Q: The target is 4-oxalocrotonate tautomerase from Pseudomonadota: MPFVRIHHPSGNDPLYPTALSKGVHRALVDVFGIPQDDYFQALTSHNAGTELIGPAEFMGITHSDDLVIIQITCAEGRTTEQKKALYEAIAENVSNDAGVPRDDVIINLVETKRENWSFGNGHAPFA

The starting antibody Fv is: VH: EVKLQESGPSLVKPSQTLSLTCSVTGDSIRRGIWSWIRQFPGNRLEYMGFVSSSGYSKYNPSLKSRISITRDTSKNQYYLDLNSVTTEDTAVYYCANRFNMYWGQGTTVTVSS VL: DIELTQSPATLSVTPGNSVSISCRASQSLLDLLRVNLLFWYQQKSHESPRLLIKYASTLDSGIPSRFSGSGSGTDFTLSINSVETEDLAVYFCQQAYDDISTFGGGTKLEIK

This is the structural model for those sequences.
Amino acid sequence: MPFVRIHHPSGNDPLYPTALSKGVHRALVDVFGIPQDDYFQALTSHNAGTELIGPAEFMGITHSDDLVIIQITCAEGRTTEQKKALYEAIAENVSNDAGVPRDDVIINLVETKRENWSFGNGHAPFA
Amino acid sequence: EVKLQESGPSLVKPSQTLSLTCSVTGDSIRRGIWSWIRQFPGNRLEYMGFVSSSGYSKYNPSLKSRISITRDTSKNQYYLDLNSVTTEDTAVYYCANRFNMYWGQGTTVTVSS
Amino acid sequence: DIELTQSPATLSVTPGNSVSISCRASQSLLDLLRVNLLFWYQQKSHESPRLLIKYASTLDSGIPSRFSGSGSGTDFTLSINSVETEDLAVYFCQQAYDDISTFGGGTKLEIK
């Protein structure tokens, strides 16, 4: 049941955030097998360079003002191979569908135990 | 300010390839989704396809195998090639940015012997 | 393909009166984010289309407040309150639910 935070530059057109959101979700469905309706995302637009900041170069990758930071919190249990496939699918989907340069797609995956989840009313349904 | 400008021939003979250029200023085609749309006599609009920042392209199935949309990031231009044209391809051709909903001025192309 | 059916094909109106233009989609344009992926354009003679309404109901920057959009799912309406002579144009709806968009057939607004 992933929770996704997408931080992206402001000034984009009405379809850009939707294309980002759908591209990330499709990767989770296709690679992690997430049910289609398990759609939990928060999108935030930022002024590039002042509110959304990354190094101009990191580990041989050049970044621009098109930088997008995607943080995904998910349950434990996926393999390294599944995680690598997810990063690739996200980069491909958001570049093809939202036009984000692949070098500007930054992904952080955070695994948590199932008891760390509550989906409302203060309940811990997996504890 | 983003501006899109179509250029290319206004007259093309049947069976030839229609080749158009969209020149973009005020934005970089290294990002975004860059489209071609045409408008037939009688006002009907047809979305032809797009090229993304990755060079990925997707096309209207009605134009399958006849259409190619490509880009050159160093010139900040993207292109339409439409093969084997007929008189039914006579239209005003627009370049457009899908996400900003910006349209070029359009260029009229007539397919005629 | 998602078909968009606009009606009427032509409207004639006296300035100061209000009009409505219908766009019906062959399937819901409401995505999982609860966003209607439907857009309205105005095209004046010898011009390219101009975006009026995004996401079915949100007025684009710089568009006069006499324009409004409503509807959800499959049924959408563009309304022009107190039509002005400069509103003479063809109006189109567009769906962006699919990566390859489709457009309505257009509605020609004529001013009497």

How does it sit?

A: All structures and binding effects here are computed, and none has been checked by experiment. Numbering is sequential along each chain; binder residues carry HC (heavy chain) or LC (light chain), and the rest are the target's.

HC CDR1 and CDR2 cover the stretch from Asn96 to Pro101, and CDR1 also reaches Asp66. HC CDR3 and the LC loops gather around Pro14 and Leu15 on a helix, with LC CDR1 extending to Lys22 and Tyr39. This design is the first baseline.

Q: The first candidate pairs HC Gly32Asp with HC Ser54Pro. The glycine makes a backbone hydrogen bond with Gly99, and the serine hydrogen-bonds to Asn96. Do the edits compromise predicted binding?

A: Yes, severely, and no reliable pose emerges. Proline lacks serine's hydroxyl, and aspartate may crowd a close backbone approach; either could be responsible.

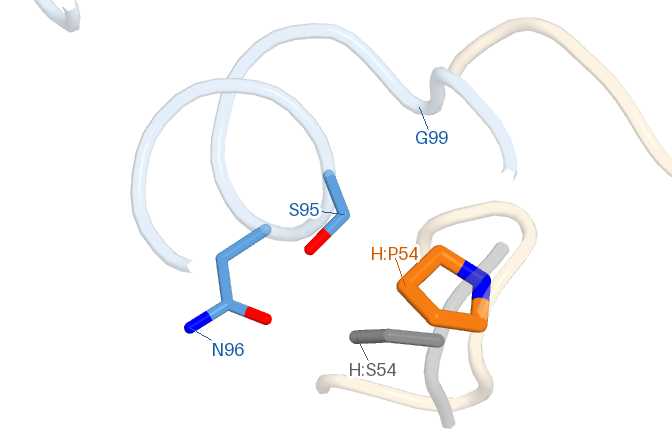
HC Ser54Pro near Ser95, Asn96 and Gly99, with old side chains gray, new ones orange and target residues blue. Only one of the repeated predictions is pictured each time, with dashes for its possible hydrogen bonds; some don't hold up in repeat predictions, and the text doesn't count them.

Q: HC Arg31 lies against Pro101 and forms a salt bridge with Asp66, while HC Tyr56 rests on Asn96. Is HC Arg31Asn with HC Tyr56Ser predicted to be favourable?

A: No, strongly unfavourable. The placement becomes uncertain, perhaps because the shorter residues give up both a positive charge and an aromatic surface.

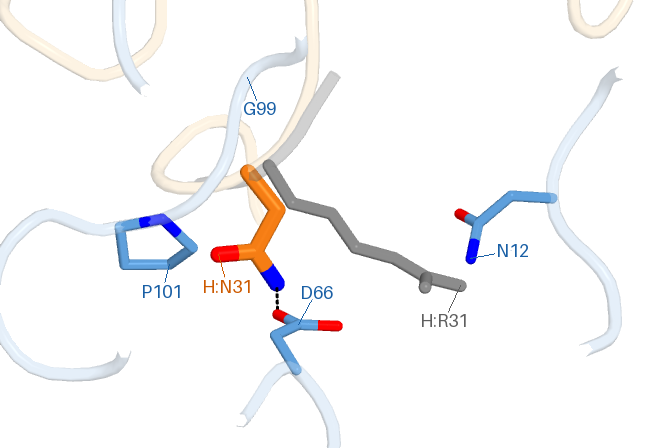
HC Arg31Asn with Asn12, Asp66, Gly99 and Pro101.

Q: In LC CDR1, LC Leu32 touches Tyr39 and LC Val35 has no stable contact. Is the binder expected to be worse after LC Leu32Ile and LC Val35Tyr?

A: No, it is predicted to bind better, and both edits enter the baseline. The isoleucine stays on Tyr39, and the tyrosine reaches Pro14, which LC Phe39 leaves. LC Asp31 gains a hydrogen bond to Thr18, and LC Leu33 meets Pro17. Aromatic rings pack well on proline, which may explain the gain, though neither edit is tried alone.

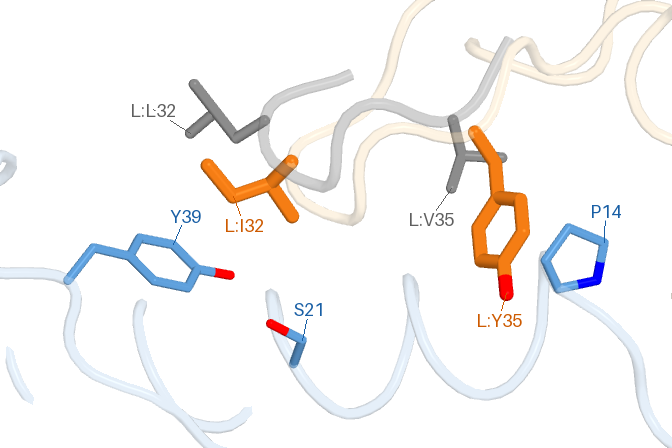
LC Leu32Ile and LC Val35Tyr with Pro14, Ser21 and Tyr39, the old binder overlaid on the new pose.

Q: HC Arg31 pairs with Asp66, and HC Arg98 grazes Leu15. Will the target be bound less tightly after HC Arg31Val and HC Arg98Gln?

A: Yes, far less tightly in the prediction. Valine still touches Asp66 and Pro101 but cannot form the salt bridge, while glutamine remains at the edge of Leu15. The lost charge pair is a plausible cause, although the second edit may contribute.

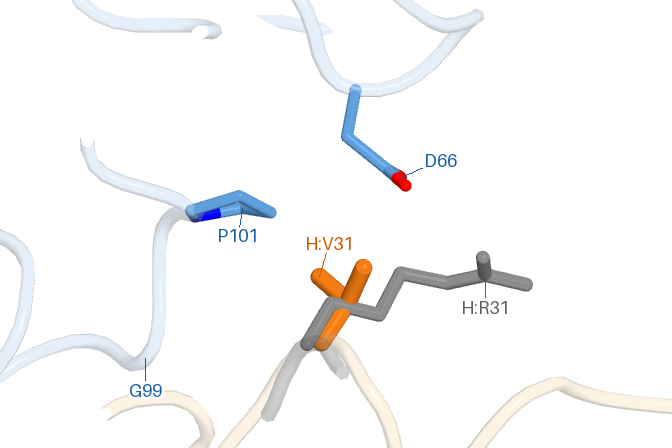
HC Arg31Val with Asp66, Gly99 and Pro101.

Q: HC Phe50 only brushes Asn96, while HC Phe99 in CDR3 sits against Leu15, Tyr16 and Ala98. What is the predicted consequence of HC Phe50Asn with HC Phe99Leu?

A: Enhanced binding, so both are carried forward. The asparagine has no lasting contact. The leucine keeps the ring's partners and adds a backbone hydrogen bond with Leu15, while HC Lys58 gains a salt bridge with Asp97. Shedding bulk at these positions may let the heavy chain settle closer.

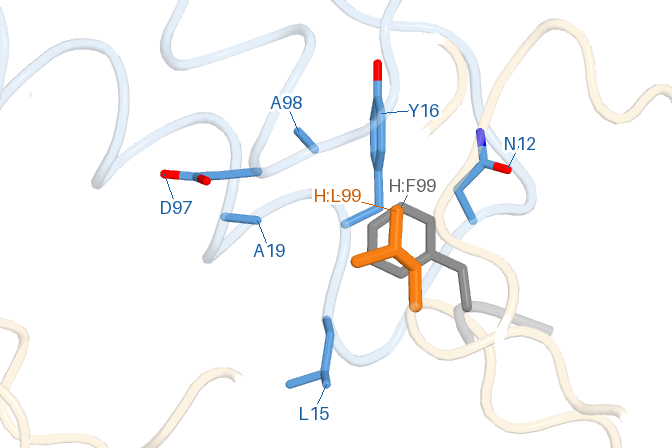
HC Phe99Leu among Asn12, Leu15, Tyr16, Ala19, Asp97 and Ala98.

Q: HC Tyr56 covers Asn96, and HC Asn100 skims Asn12, Asp13 and Pro14. How does HC Tyr56Gly with HC Asn100Tyr compare with the baseline in predicted affinity?

A: It falls short. The new tyrosine hydrogen-bonds to Asn12 and rests on it and Asp13, but glycine hardly reaches Asn96. HC Leu99 also loses its hydrogen bond with Leu15 and its contact with Tyr16. The additions apparently fail to repay the losses.

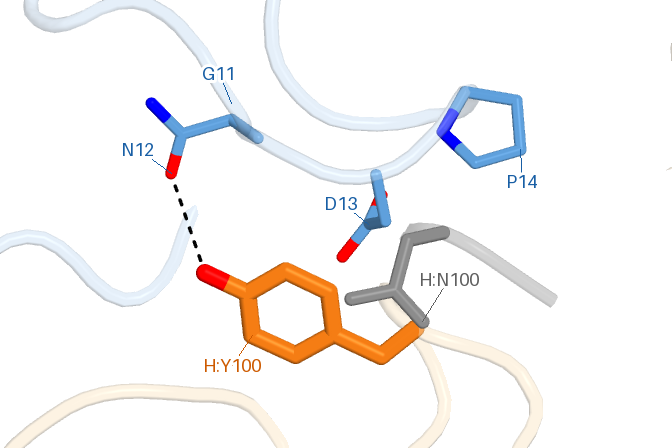
HC Asn100Tyr with Gly11, Asn12, Asp13 and Pro14.

Q: Do HC Gly32His and HC Tyr56Thr, at the backbone link to Gly99 and the contact with Asn96, compromise predicted binding?

A: Yes, badly, leaving no dependable pose. Histidine may be hard to fit where glycine sits, and threonine offers Asn96 less surface than a ring does.

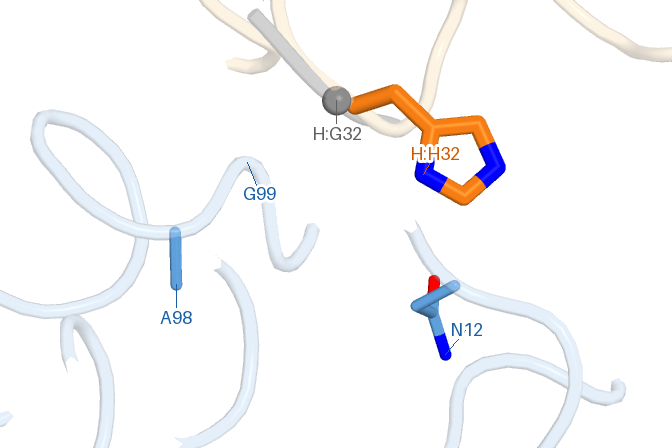
HC Gly32His with Asn12, Ala98 and Gly99.

Q: LC Asp31 forms a salt bridge with Lys22, and LC Phe39 lies on Pro14 and Leu15. Is LC Asp31Ala with LC Phe39Met favourable in the predictions?

A: Yes, favourable, and this becomes the baseline. The alanine just brushes Thr18 and the methionine Leu15. However, LC Leu33 now packs against Pro17, LC Tyr35 against Pro14 and LC Leu37 against Leu15. Better nonpolar packing by these neighbours may outweigh losing the salt bridge and HC Leu99's backbone hydrogen bond.

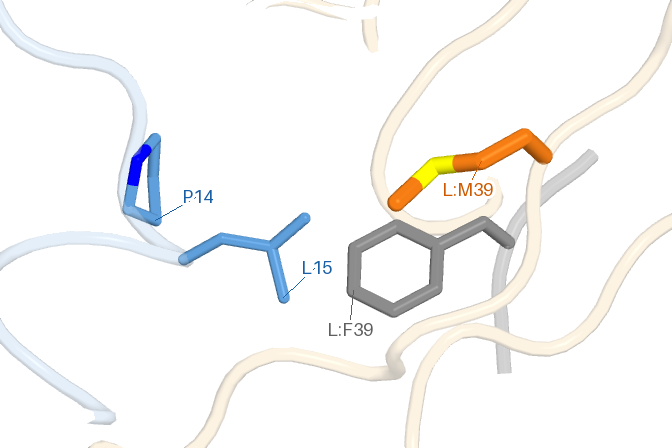
LC Phe39Met with Pro14 and Leu15.

Q: HC Ser52 touches Asn96. LC Tyr55 in CDR2 spans Asp13, Pro14 and Leu15, hydrogen-bonding to the Leu15 backbone. Is predicted binding worse after HC Ser52Gln and LC Tyr55Asn?

A: Yes, much worse, with no convincing pose. Asparagine probably cannot match the tyrosine's reach or surface, and glutamine may be too large beside Asn96.

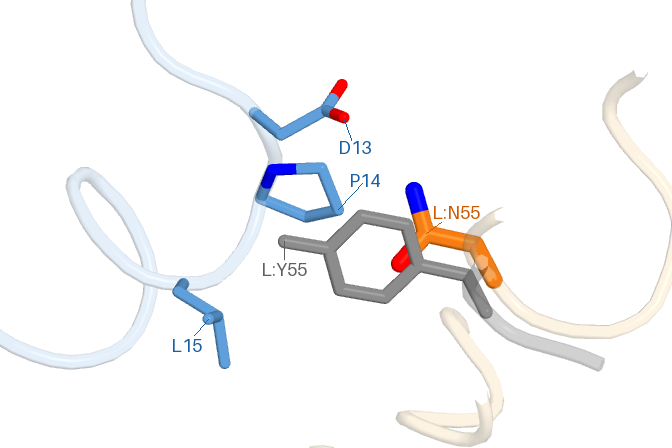
LC Tyr55Asn with Asp13, Pro14 and Leu15.

Q: HC Gly32 bonds to Gly99, and HC Leu99 contacts Leu15 and Ala98. Will the target be held less tightly after HC Gly32Leu and HC Leu99Ser?

A: Yes, the modelled binding is far weaker. The backbone bond to Gly99 survives, so it does not strictly require glycine. Serine, though, only skims Asp13 and Leu15, while LC Tyr55 lets go of Leu15 and LC Lys54 loses its salt bridge with Asp13. A small polar residue likely leaves this hydrophobic spot underfilled, though the added leucine may share the blame.

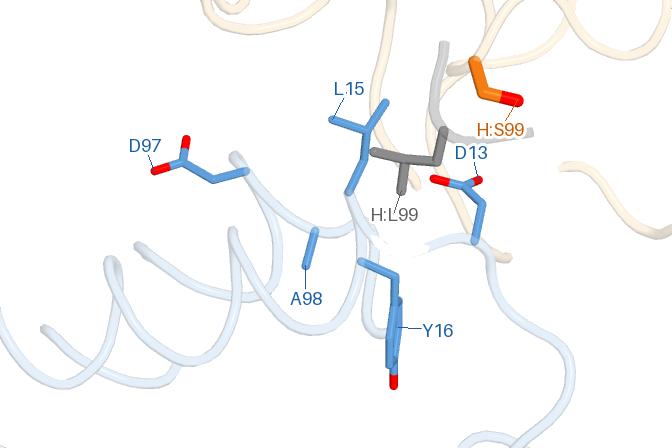
HC Leu99Ser with Asp13, Leu15, Tyr16, Asp97 and Ala98.

Q: HC Ser52 lies against Asn96, and HC Ser53 hydrogen-bonds to the backbone of Ser95, Gly99 and Val100. What do the predictions make of HC Ser52Ile with HC Ser53Gly?

A: Greatly reduced binding. Isoleucine touches Ser95 and Asn96, but glycine makes no firm contact. HC Ser54 loses its bond to Asn96, and HC Ile33 leaves Asp97 and Gly99. Extra nonpolar contact seems a poor substitute for hydrogen bonds at this helix end.

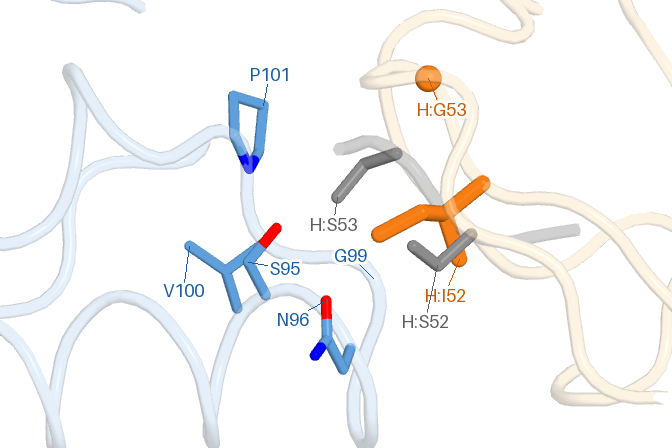
HC Ser52Ile and HC Ser53Gly with Ser95, Asn96, Gly99, Val100 and Pro101.

Q: HC Leu99 bridges Leu15 and Ala98, and LC Tyr35 rests on Pro14. How does HC Leu99Phe with LC Tyr35Leu compare with the baseline?

A: Its predicted affinity falls far short. The restored phenylalanine touches Leu15 but not Ala98, and the new leucine still meets Pro14. Contact with Thr18 passes from LC Leu33 to LC Ile32. These modest shifts do not explain so large a drop.

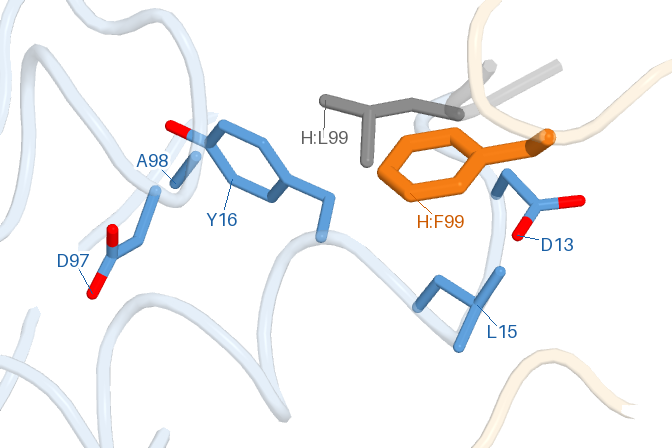
HC Leu99Phe with Asp13, Leu15, Tyr16, Asp97 and Ala98.

Q: LC Ile32 leans on Tyr39, and LC Tyr35 on Pro14. Do LC Ile32Gln and LC Tyr35Phe compromise predicted binding?

A: Yes, heavily. Glutamine keeps the Tyr39 contact, but phenylalanine leaves Pro14 and only grazes Thr18. The tyrosine's hydroxyl may help position its ring, or the polar glutamine may unsettle the loop.

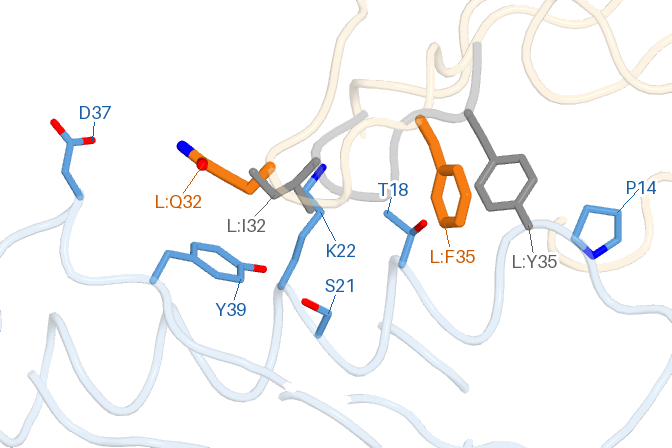
LC Ile32Gln and LC Tyr35Phe with Pro14, Thr18, Ser21, Lys22, Asp37 and Tyr39.

Q: HC Arg31 supplies a salt bridge to Asp66, and HC Ser53 bonds to the target backbone around Gly99. Is HC Arg31Thr with HC Ser53Val predicted to be favourable?

A: No, very unfavourable. Threonine stays against Asp66 and Pro101, and valine against Gly99, but the salt bridge and hydrogen bonds disappear. Touching the same residues is apparently insufficient without the matching charge and hydroxyl.

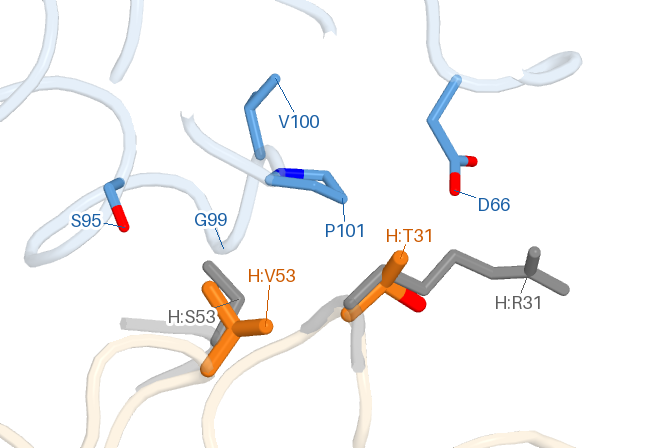
HC Arg31Thr and HC Ser53Val with Asp66, Ser95, Gly99, Val100 and Pro101.

Q: Which design comes out best?

A: The one carrying HC Phe50Asn and HC Phe99Leu, plus LC Asp31Ala, LC Leu32Ile, LC Val35Tyr and LC Phe39Met. It is predicted to bind far better than the start, with a confidently modelled interface.

Its sequence is: VH: EVKLQESGPSLVKPSQTLSLTCSVTGDSIRRGIWSWIRQFPGNRLEYMGNVSSSGYSKYNPSLKSRISITRDTSKNQYYLDLNSVTTEDTAVYYCANRLNMYWGQGTTVTVSS VL: DIELTQSPATLSVTPGNSVSISCRASQSLLAILRYNLLMWYQQKSHESPRLLIKYASTLDSGIPSRFSGSGSGTDFTLSINSVETEDLAVYFCQQAYDDISTFGGGTKLEIK

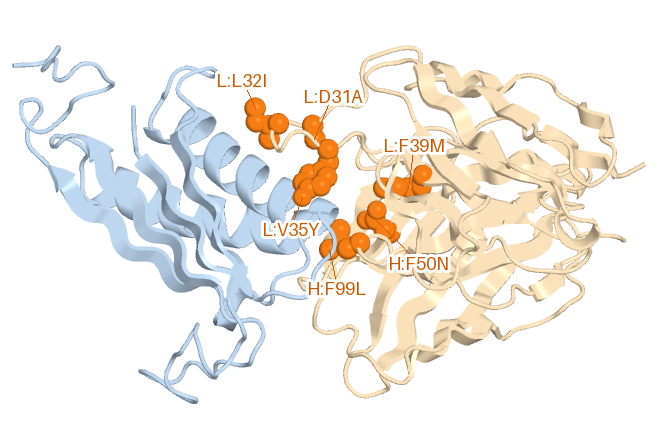
The whole final complex, target pale blue and binder pale orange, with side chains that differ from the start as orange spheres.

Q: What does this target want from a binder?

A: Because the edits come in pairs, individual preferences are inferences. Around Ser95 to Pro101, the predictions favour glycine at HC 32, small hydroxyl-bearing serines at HC 52 to 54, and tyrosine at HC 56. Positive side chains suit the nearby acids: HC Arg30 and HC Arg31 at Asp66, and HC Lys58 at Asp97, as LC Lys54 does at Asp13.

Along Pro14 to Thr18 they favour nonpolar cover from HC Leu99, LC Leu33 and LC Leu37, with tyrosines at LC 35 and LC 55, while LC Ile32 reaches Tyr39. The salt bridge to Lys22 appears dispensable.

They argue against enlarging HC Gly32 or HC Ser52, neutralising HC Arg31, removing the hydroxyl of HC Ser53, replacing the interface tyrosines, or trading HC Leu99 for a ring or a small polar residue.